Client: My target is a DUF6438 domain-containing protein from Gammaproteobacteria, possibly a single domain of it: MRKYLLMLISISFFHVSAQDLATLHKESGASLPSYFDKSEFQSYEFKTFGITEIGLQKTSCFGRCPTFLLNIKMDGSVYYEGHNFVEKMGIYTGKLEKYQLINILAYIDQIAFMDFQDVYSYDVTDHSSIYTMVKTNSEQKIIKNYANTGPSKLWALEQLMTQLLTEVKWDKE

The starting design is a 69-residue minibinder: QIYYNKEIFEKIFMYALQKISKPGKHVSREFLDFLKDALKEYEKNPDFKDEVEVLKFLIKRAERILKNQ

Folding the sequences together gives this model.
Amino acid sequence: MRKYLLMLISISFFHVSAQDLATLHKESGASLPSYFDKSEFQSYEFKTFGITEIGLQKTSCFGRCPTFLLNIKMDGSVYYEGHNFVEKMGIYTGKLEKYQLINILAYIDQIAFMDFQDVYSYDVTDHSSIYTMVKTNSEQKIIKNYANTGPSKLWALEQLMTQLLTEVKWDKE
Amino acid sequence: QIYYNKEIFEKIFMYALQKISKPGKHVSREFLDFLKDALKEYEKNPDFKDEVEVLKFLIKRAERILKNQ
């Protein structure tokens, strides 16, 4: 099951060109955001060395649950696929600003994402799951959060990534 | 008076995210004080250590915005 879900996310990701974080920053031409601390950025890059991809997927429920897939590469490339109960249906791509990517990466490092359980669930039916993925040079971790039973640190990551849906300039494919 | 639990934390987080998610947002000292007061309440109960960690993250970002605006 975990391997199958990883393959689905990976397949979607193979169609997006990748650039490293330094290239994204240079190509954007954007100045650092006012709340961005350069010393934390340098420390963050050191701590986050090896992360290559992050992802978020929301699944269906018995009801009107938004369902979508979101993949982010470290060059800032973003892939979105909307399935149901979402404002954007179908496939979209975009590019993160440097501050958007750094904020999410800094948080992933702070919460020690790789140390979470693989599954948070209770014996309750008809709720959705949110899958969060982090891929590094050496491993890939997917966390299943069923019915928001996981810790608040994980929930907050899910919201940080979901907020990007309203902040990215999307191009429909 | 406010009973600080996981549901209230989630509302605080979403409110804070709206204030600090984009460059150029303005952060008031009142907003920063609100977050710090919330942190003090959640710190009273070790069951909320994850909420405390997230609040510290939000406060750090809010302080940077306030310093630079």
């Amino acid at each position: 099951m975990r391997k199958y879900l990883l393959m689905l996310i990976s397949i979607s990701f193979f169609h997006v060109s990748a650039q490293d974080l330094a290239t994204l920053h240079k190509e954007s031409g954007a100045s650092l955001p006012s709340y961005f601390d350069k010393s934390e950025f340098q420390s963050y890059e050191f701590k986050t060395f090896g992360i290559t991809e992050i992802g978020l997927q929301k699944t269906s429920c018995f009801g009107r649950c938004p369902t979508f897939l979101l993949n982010i590469k470290m060059d800032g490339s973003v892939y979105y696929e909307g399935h149901n109960f979402v404002e954007k249906m179908g496939i979209y791509t975009g590019k993160l600003e440097k501050y958007q990517l750094i904020n999410i990466l800094a948080y992933i490092d702070q919460i020690a994402f790789m140390d979470f359980q693989d599954v948070y669930s209770y014996d309750v039916t008809d709720h959705s799951s949110i899958y969060t993925m982090v891929k590094t040079n050496s491993e890939q971790k997917i966390i299943k959060n069923y019915a928001n039973t996981g810790p608040s640190k994980l929930w907050a990551l899910e919201q940080l990534m979901t907020q990007l849906l309203t902040e990215v300039k999307w191009d429909k494919e | 008076q406010i009973y600080y639990n996981k549901e209230i934390f989630e509302k605080i987080f979403m409110y804070a995210l709206q204030k600090i998610s984009k460059p150029g947002k303005h952060v008031s000292r009142e907003f920063l004080d609100f977050l710090k007061d919330a942190l003090k309440e959640y710190e009273k109960n070790p069951d909320f250590k994850d909420e405390v960690e997230v609040l510290k993250f939000l406060i750090k970002r809010a302080e940077r915005i306030l310093k630079n605006q």

How does it sit?

Consultant: All structures and binding outcomes here are computational estimates, and none has been measured. The binder's first helix lays Phe9, Phe13, Met14 and Leu17 along the target's helix carrying Trp155, Gln159 and Gln163, and the following loop reaches target Glu167. From the binder's third helix, Asp50 and Glu53 form salt bridges with target Lys153, while Phe57 rests against target Tyr107 and Gln110. This design is our first baseline.

Client: Tell me plainly whether Glu53Asp with Arg61Tyr helps or harms binding.

Consultant: Neither, by prediction, so the baseline stays. The shorter Asp53 still pairs with target Lys153. Tyr61 hydrogen-bonds to target Asn103, which the arginine only grazed. The binder also shifts, losing contact with target Tyr99 and Tyr35, which may offset that bond.

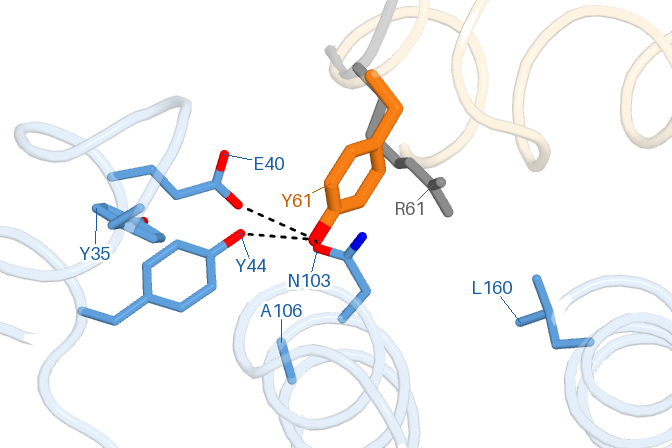
Arg61Tyr near target Asn103 and Tyr35, with the old side chain gray, the new one orange and target residues blue, as in every close-up. Each close-up shows one of several predicted models, with close polar atoms joined by dashes; a bond that most other predictions lack is treated as absent in the text.

Client: Is the Arg64Glu variant a gain or a loss, in your view?

Consultant: Seemingly a wash in the model, and it isn't kept. Arg64, on the third helix, lies against target Tyr35 and Asp37 and forms a salt bridge with Glu40. Glutamate finds no lasting partner there, suggesting those contacts are dispensable.

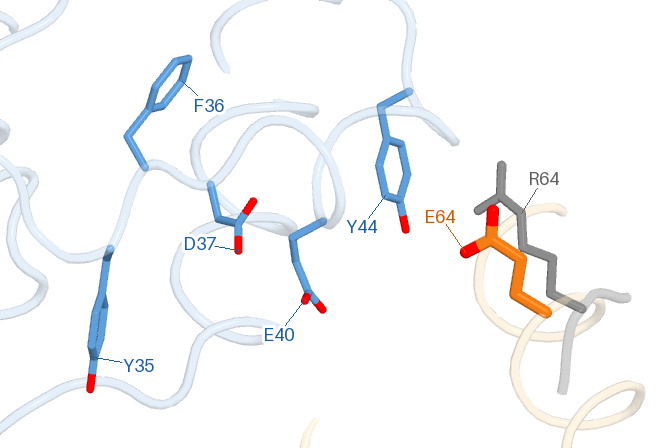
Arg64Glu with target Tyr35, Asp37 and Glu40.

Client: I'm deciding whether to order Phe57Tyr. Does it bind better or worse than the baseline?

Consultant: Better; predicted binding improves, and this becomes the baseline. The ring keeps its place against target Tyr107 and Gln110 and now meets Leu160. Its added hydroxyl hydrogen-bonds to the backbone of target Asn103, probably anchoring the ring without sacrificing aromatic packing.

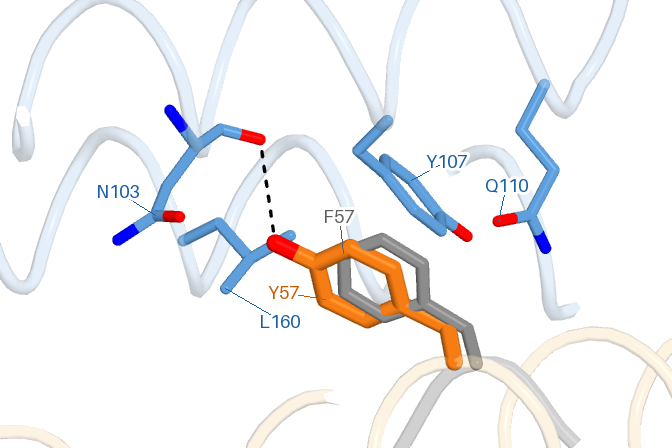
Phe57Tyr among target Asn103, Tyr107, Gln110 and Leu160.

Client: Weaker or stronger: the binder with Leu17Met and Ser21His?

Consultant: Much weaker, computationally, so both are dropped. Met17 keeps target Leu160 but loses leucine's contacts with Gln159 and Gln163. In the loop, His21 preserves serine's hydrogen bond to target Glu167. Further away, binder Tyr57 loses its bond to target Asn103. Poorer packing at 17 could be responsible, but the changes aren't separated.

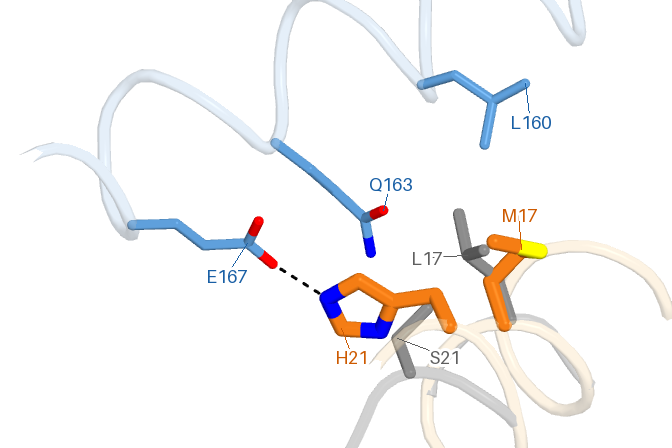
Leu17Met and Ser21His beside target Leu160, Gln163 and Glu167, with the old binder laid onto the new pose.

Client: Does Asp50Phe help or harm?

Consultant: It harms predicted binding greatly, and we keep aspartate. Asp50 forms a salt bridge with target Lys153, whereas the variant has no reliable placement on the target. A bulky, uncharged ring presumably suits that charged spot badly.

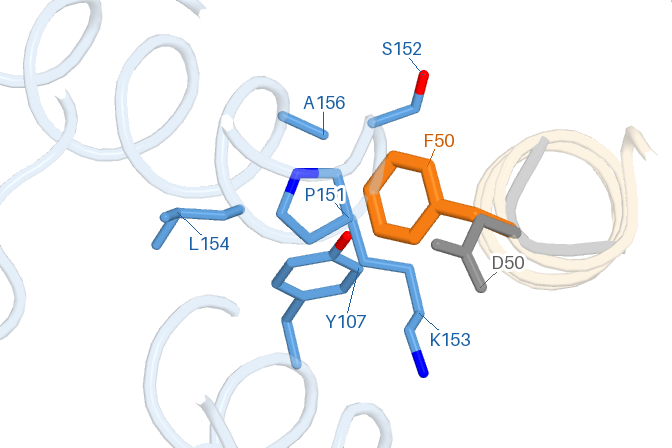
Asp50Phe near target Ser152 and Lys153, with the variant laid onto the earlier design's pose.

Client: Would you call Lys22His a gain or a loss?

Consultant: Seemingly neither, on the predictions, so the baseline stands. In this baseline, the loop's Lys22 has no persistent partner, and histidine merely brushes target Gln163, Thr166 and Glu167.

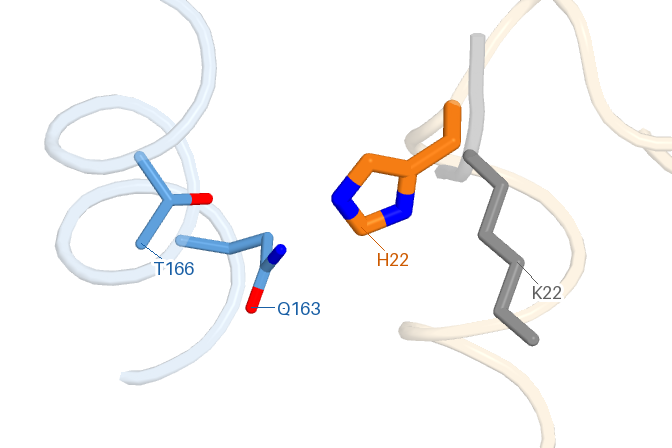
Lys22His near target Gln163 and Thr166.

Client: If I order Glu10Lys with Pro23Gly, should I expect better or worse binding?

Consultant: Better, by prediction, and both join the baseline. On the first helix, Lys10 still lies against target Trp155 but gives up glutamate's hydrogen bond to Asn148. Gly23 skims target Tyr99, where proline had no steady contact in this baseline. The binder shifts, and its Lys22 backbone bonds to target Glu167, though its Lys6 loses a bond to target Gly150. Lysine may favor the aromatic ring, or glycine may free the loop; neither can take the credit alone.

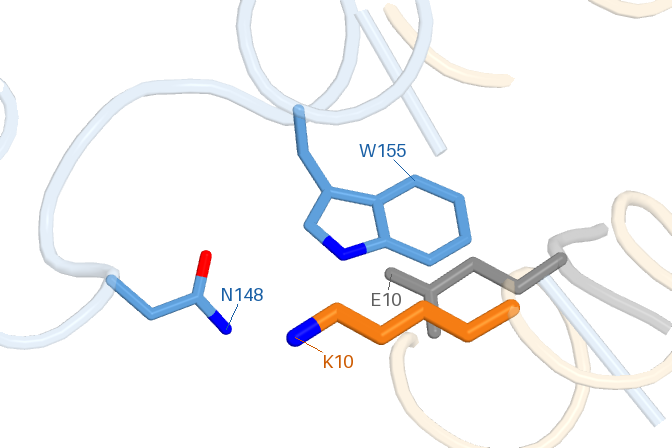
Glu10Lys beside target Asn148 and Trp155.

Client: Weaker or stronger with Lys19Ala and Lys22His?

Consultant: Neither, as modelled, and neither is kept. Position 19, on the first helix, has no stable target contact either way. His22 retains the backbone bond to target Glu167 and adds a hydrogen bond to Thr166. The contacts don't explain why that brings no benefit.

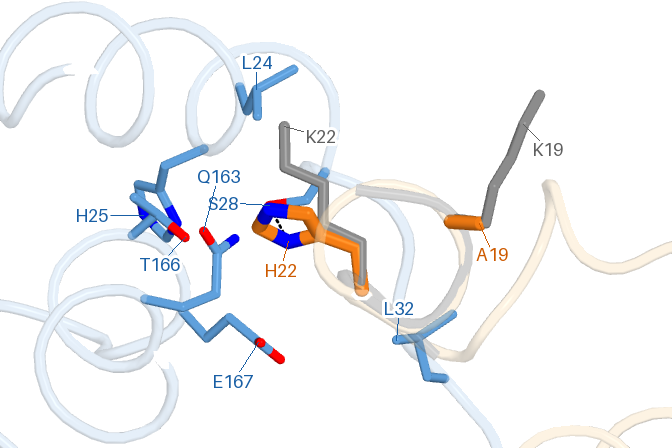
Lys19Ala and Lys22His with target residues including Thr166 and Glu167, the old binder laid onto the new pose.

Client: Plainly, do Tyr4Ile and Phe34Tyr help or harm?

Consultant: Neither, really; computed binding is similar and the baseline holds. The binder shifts, but neither position, in the opening loop and second helix respectively, steadily touches the target before or after.

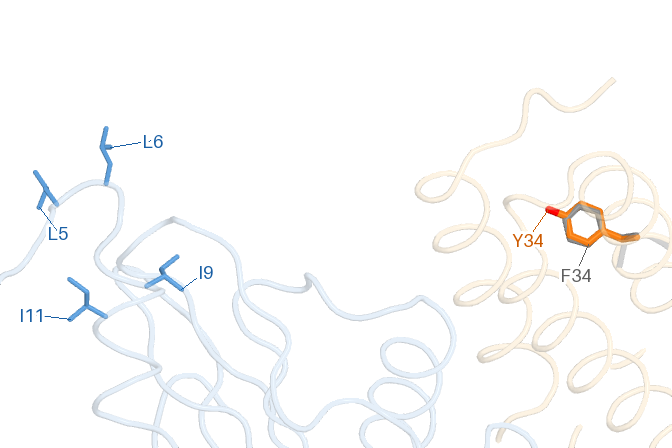
Phe34Tyr with target Leu5, Leu6, Ile9 and Ile11.

Client: How do you see Ile12Ala with Leu17Val, gain or loss?

Consultant: A large predicted loss, so we discard it. The model cannot place this variant confidently. Valine may be too short to reach target Gln159 and Gln163 as leucine does, and it is less favorable in helices. Ile12 has no regular target contact, but alanine might loosen the binder's own packing.

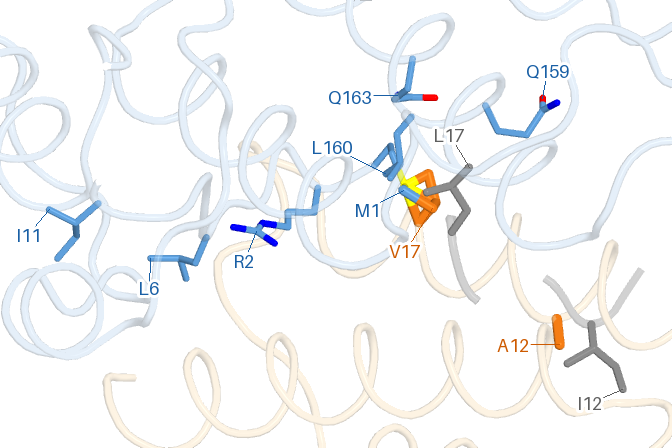
Ile12Ala and Leu17Val with target residues including Gln159, Leu160 and Gln163.

Client: I'm considering ordering Tyr4Thr with Glu51Arg. Better or worse than the baseline?

Consultant: Far worse; predicted binding drops, and we leave both behind. No dependable binding arrangement emerges. Glu51, on the third helix, hydrogen-bonds to target Ser152, and arginine would bring a longer, positive side chain near target Lys153. That makes it the likelier cause, since Tyr4 has no lasting target contact, but it isn't isolated.

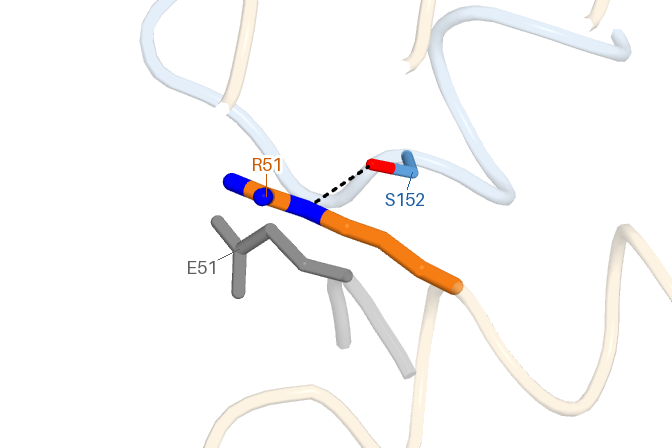
Glu51Arg beside target Ser152.

Client: Weaker or stronger with Glu53Leu?

Consultant: Neither, according to the model, so glutamate stays. Leucine loses the salt bridge to target Lys153 but keeps both the packing and the backbone hydrogen bond with Gln110. Binder Asp50 may be a sufficient partner for that lysine.

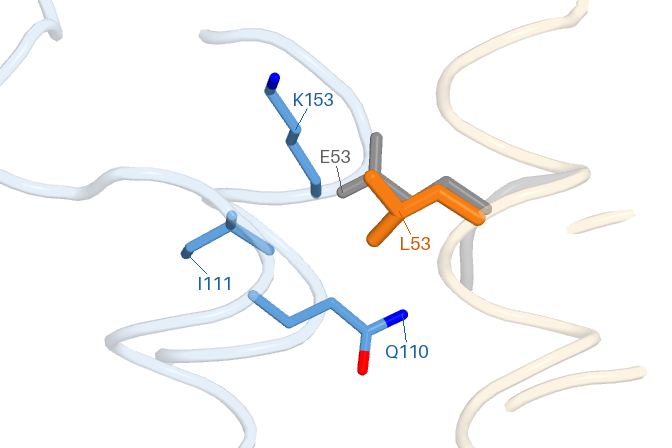
Glu53Leu near target Gln110, Ile111 and Lys153.

Client: Do Lys10Leu and Leu55Phe help or harm?

Consultant: They harm predicted binding and aren't carried forward. Leu10 still rests on target Trp155, and third-helix position 55 stays out of steady contact, although the binder shifts. The contacts leave the loss unexplained; the missing charge or the extra bulk could matter.

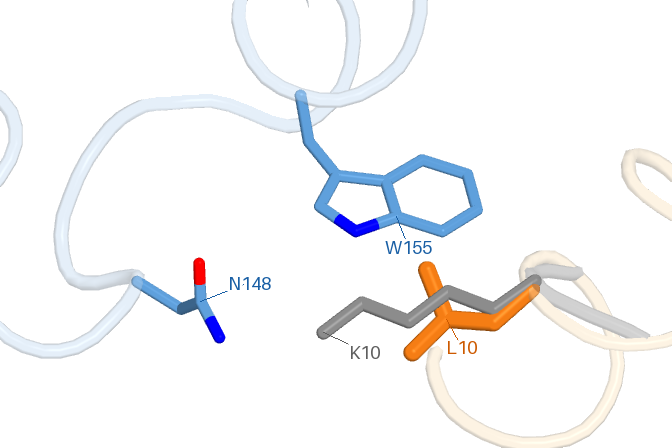
Lys10Leu beside target Asn148 and Trp155.

Client: Is Ile12Thr with Phe31Ile a gain or a loss?

Consultant: Apparently a wash in the calculations, leaving the baseline in place. Neither position, on the first and second helices, holds the target before or after. As the binder shifts, its Lys25 gains a salt bridge with target Glu97 while its Lys22 loses the bond to target Glu167, perhaps an even trade.

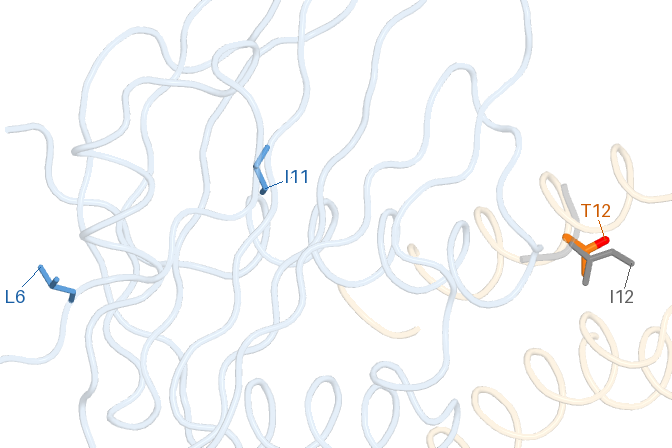
Ile12Thr with target Leu6 and Ile11.

Client: Would a Leu17Gly order give me better or worse binding?

Consultant: Much worse, by prediction, so leucine remains. Glycine loses the packing against target Gln159 and Gln163. The binder moves, and its Met14, Ser21 and Lys22 lose contacts too. Leucine probably seats this end of the helix, and flexible glycine may also weaken the helix itself.

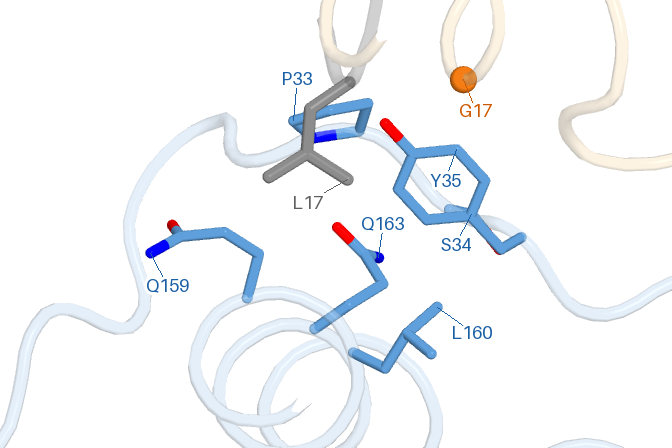
Leu17Gly with target residues including Gln159, Leu160 and Gln163.

Client: Which design comes out best overall?

Consultant: The one carrying Phe57Tyr, Glu10Lys and Pro23Gly, with a confidently modelled interface and better predicted binding than the start: QIYYNKEIFKKIFMYALQKISKGGKHVSREFLDFLKDALKEYEKNPDFKDEVEVLKYLIKRAERILKNQ

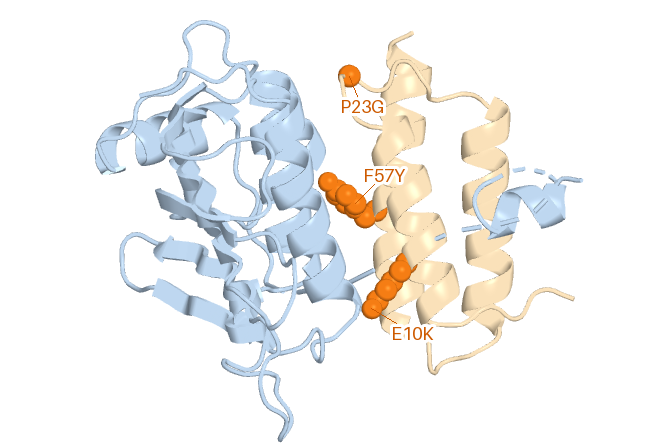
The final complex, with the target pale blue, the binder pale orange and side chains that differ from the start as orange spheres.

Client: What does this target want from a binder?

Consultant: The predictions favor nonpolar side chains along the target's stretch from Trp155 to Gln163, especially leucine at binder position 17. Binder Phe9, Phe13 and Met14 also pack there, though no variant changes them. Tyrosine is preferred at 57, combining ring packing with a bond to the target's Asn103 backbone. Acidic side chains are favored at 50 and probably 51, facing target Lys153 and Ser152, while Lys10 and Gly23 are supported only as a pair.

Binder positions 22, 53 and 64 look tolerant, and an extra hydrogen bond doesn't guarantee a predicted gain. The predictions argue for avoiding a bulky nonpolar ring at 50 and glycine at 17. Less certainly, because they come with other changes, they also disfavor valine or methionine at 17 and arginine at 51.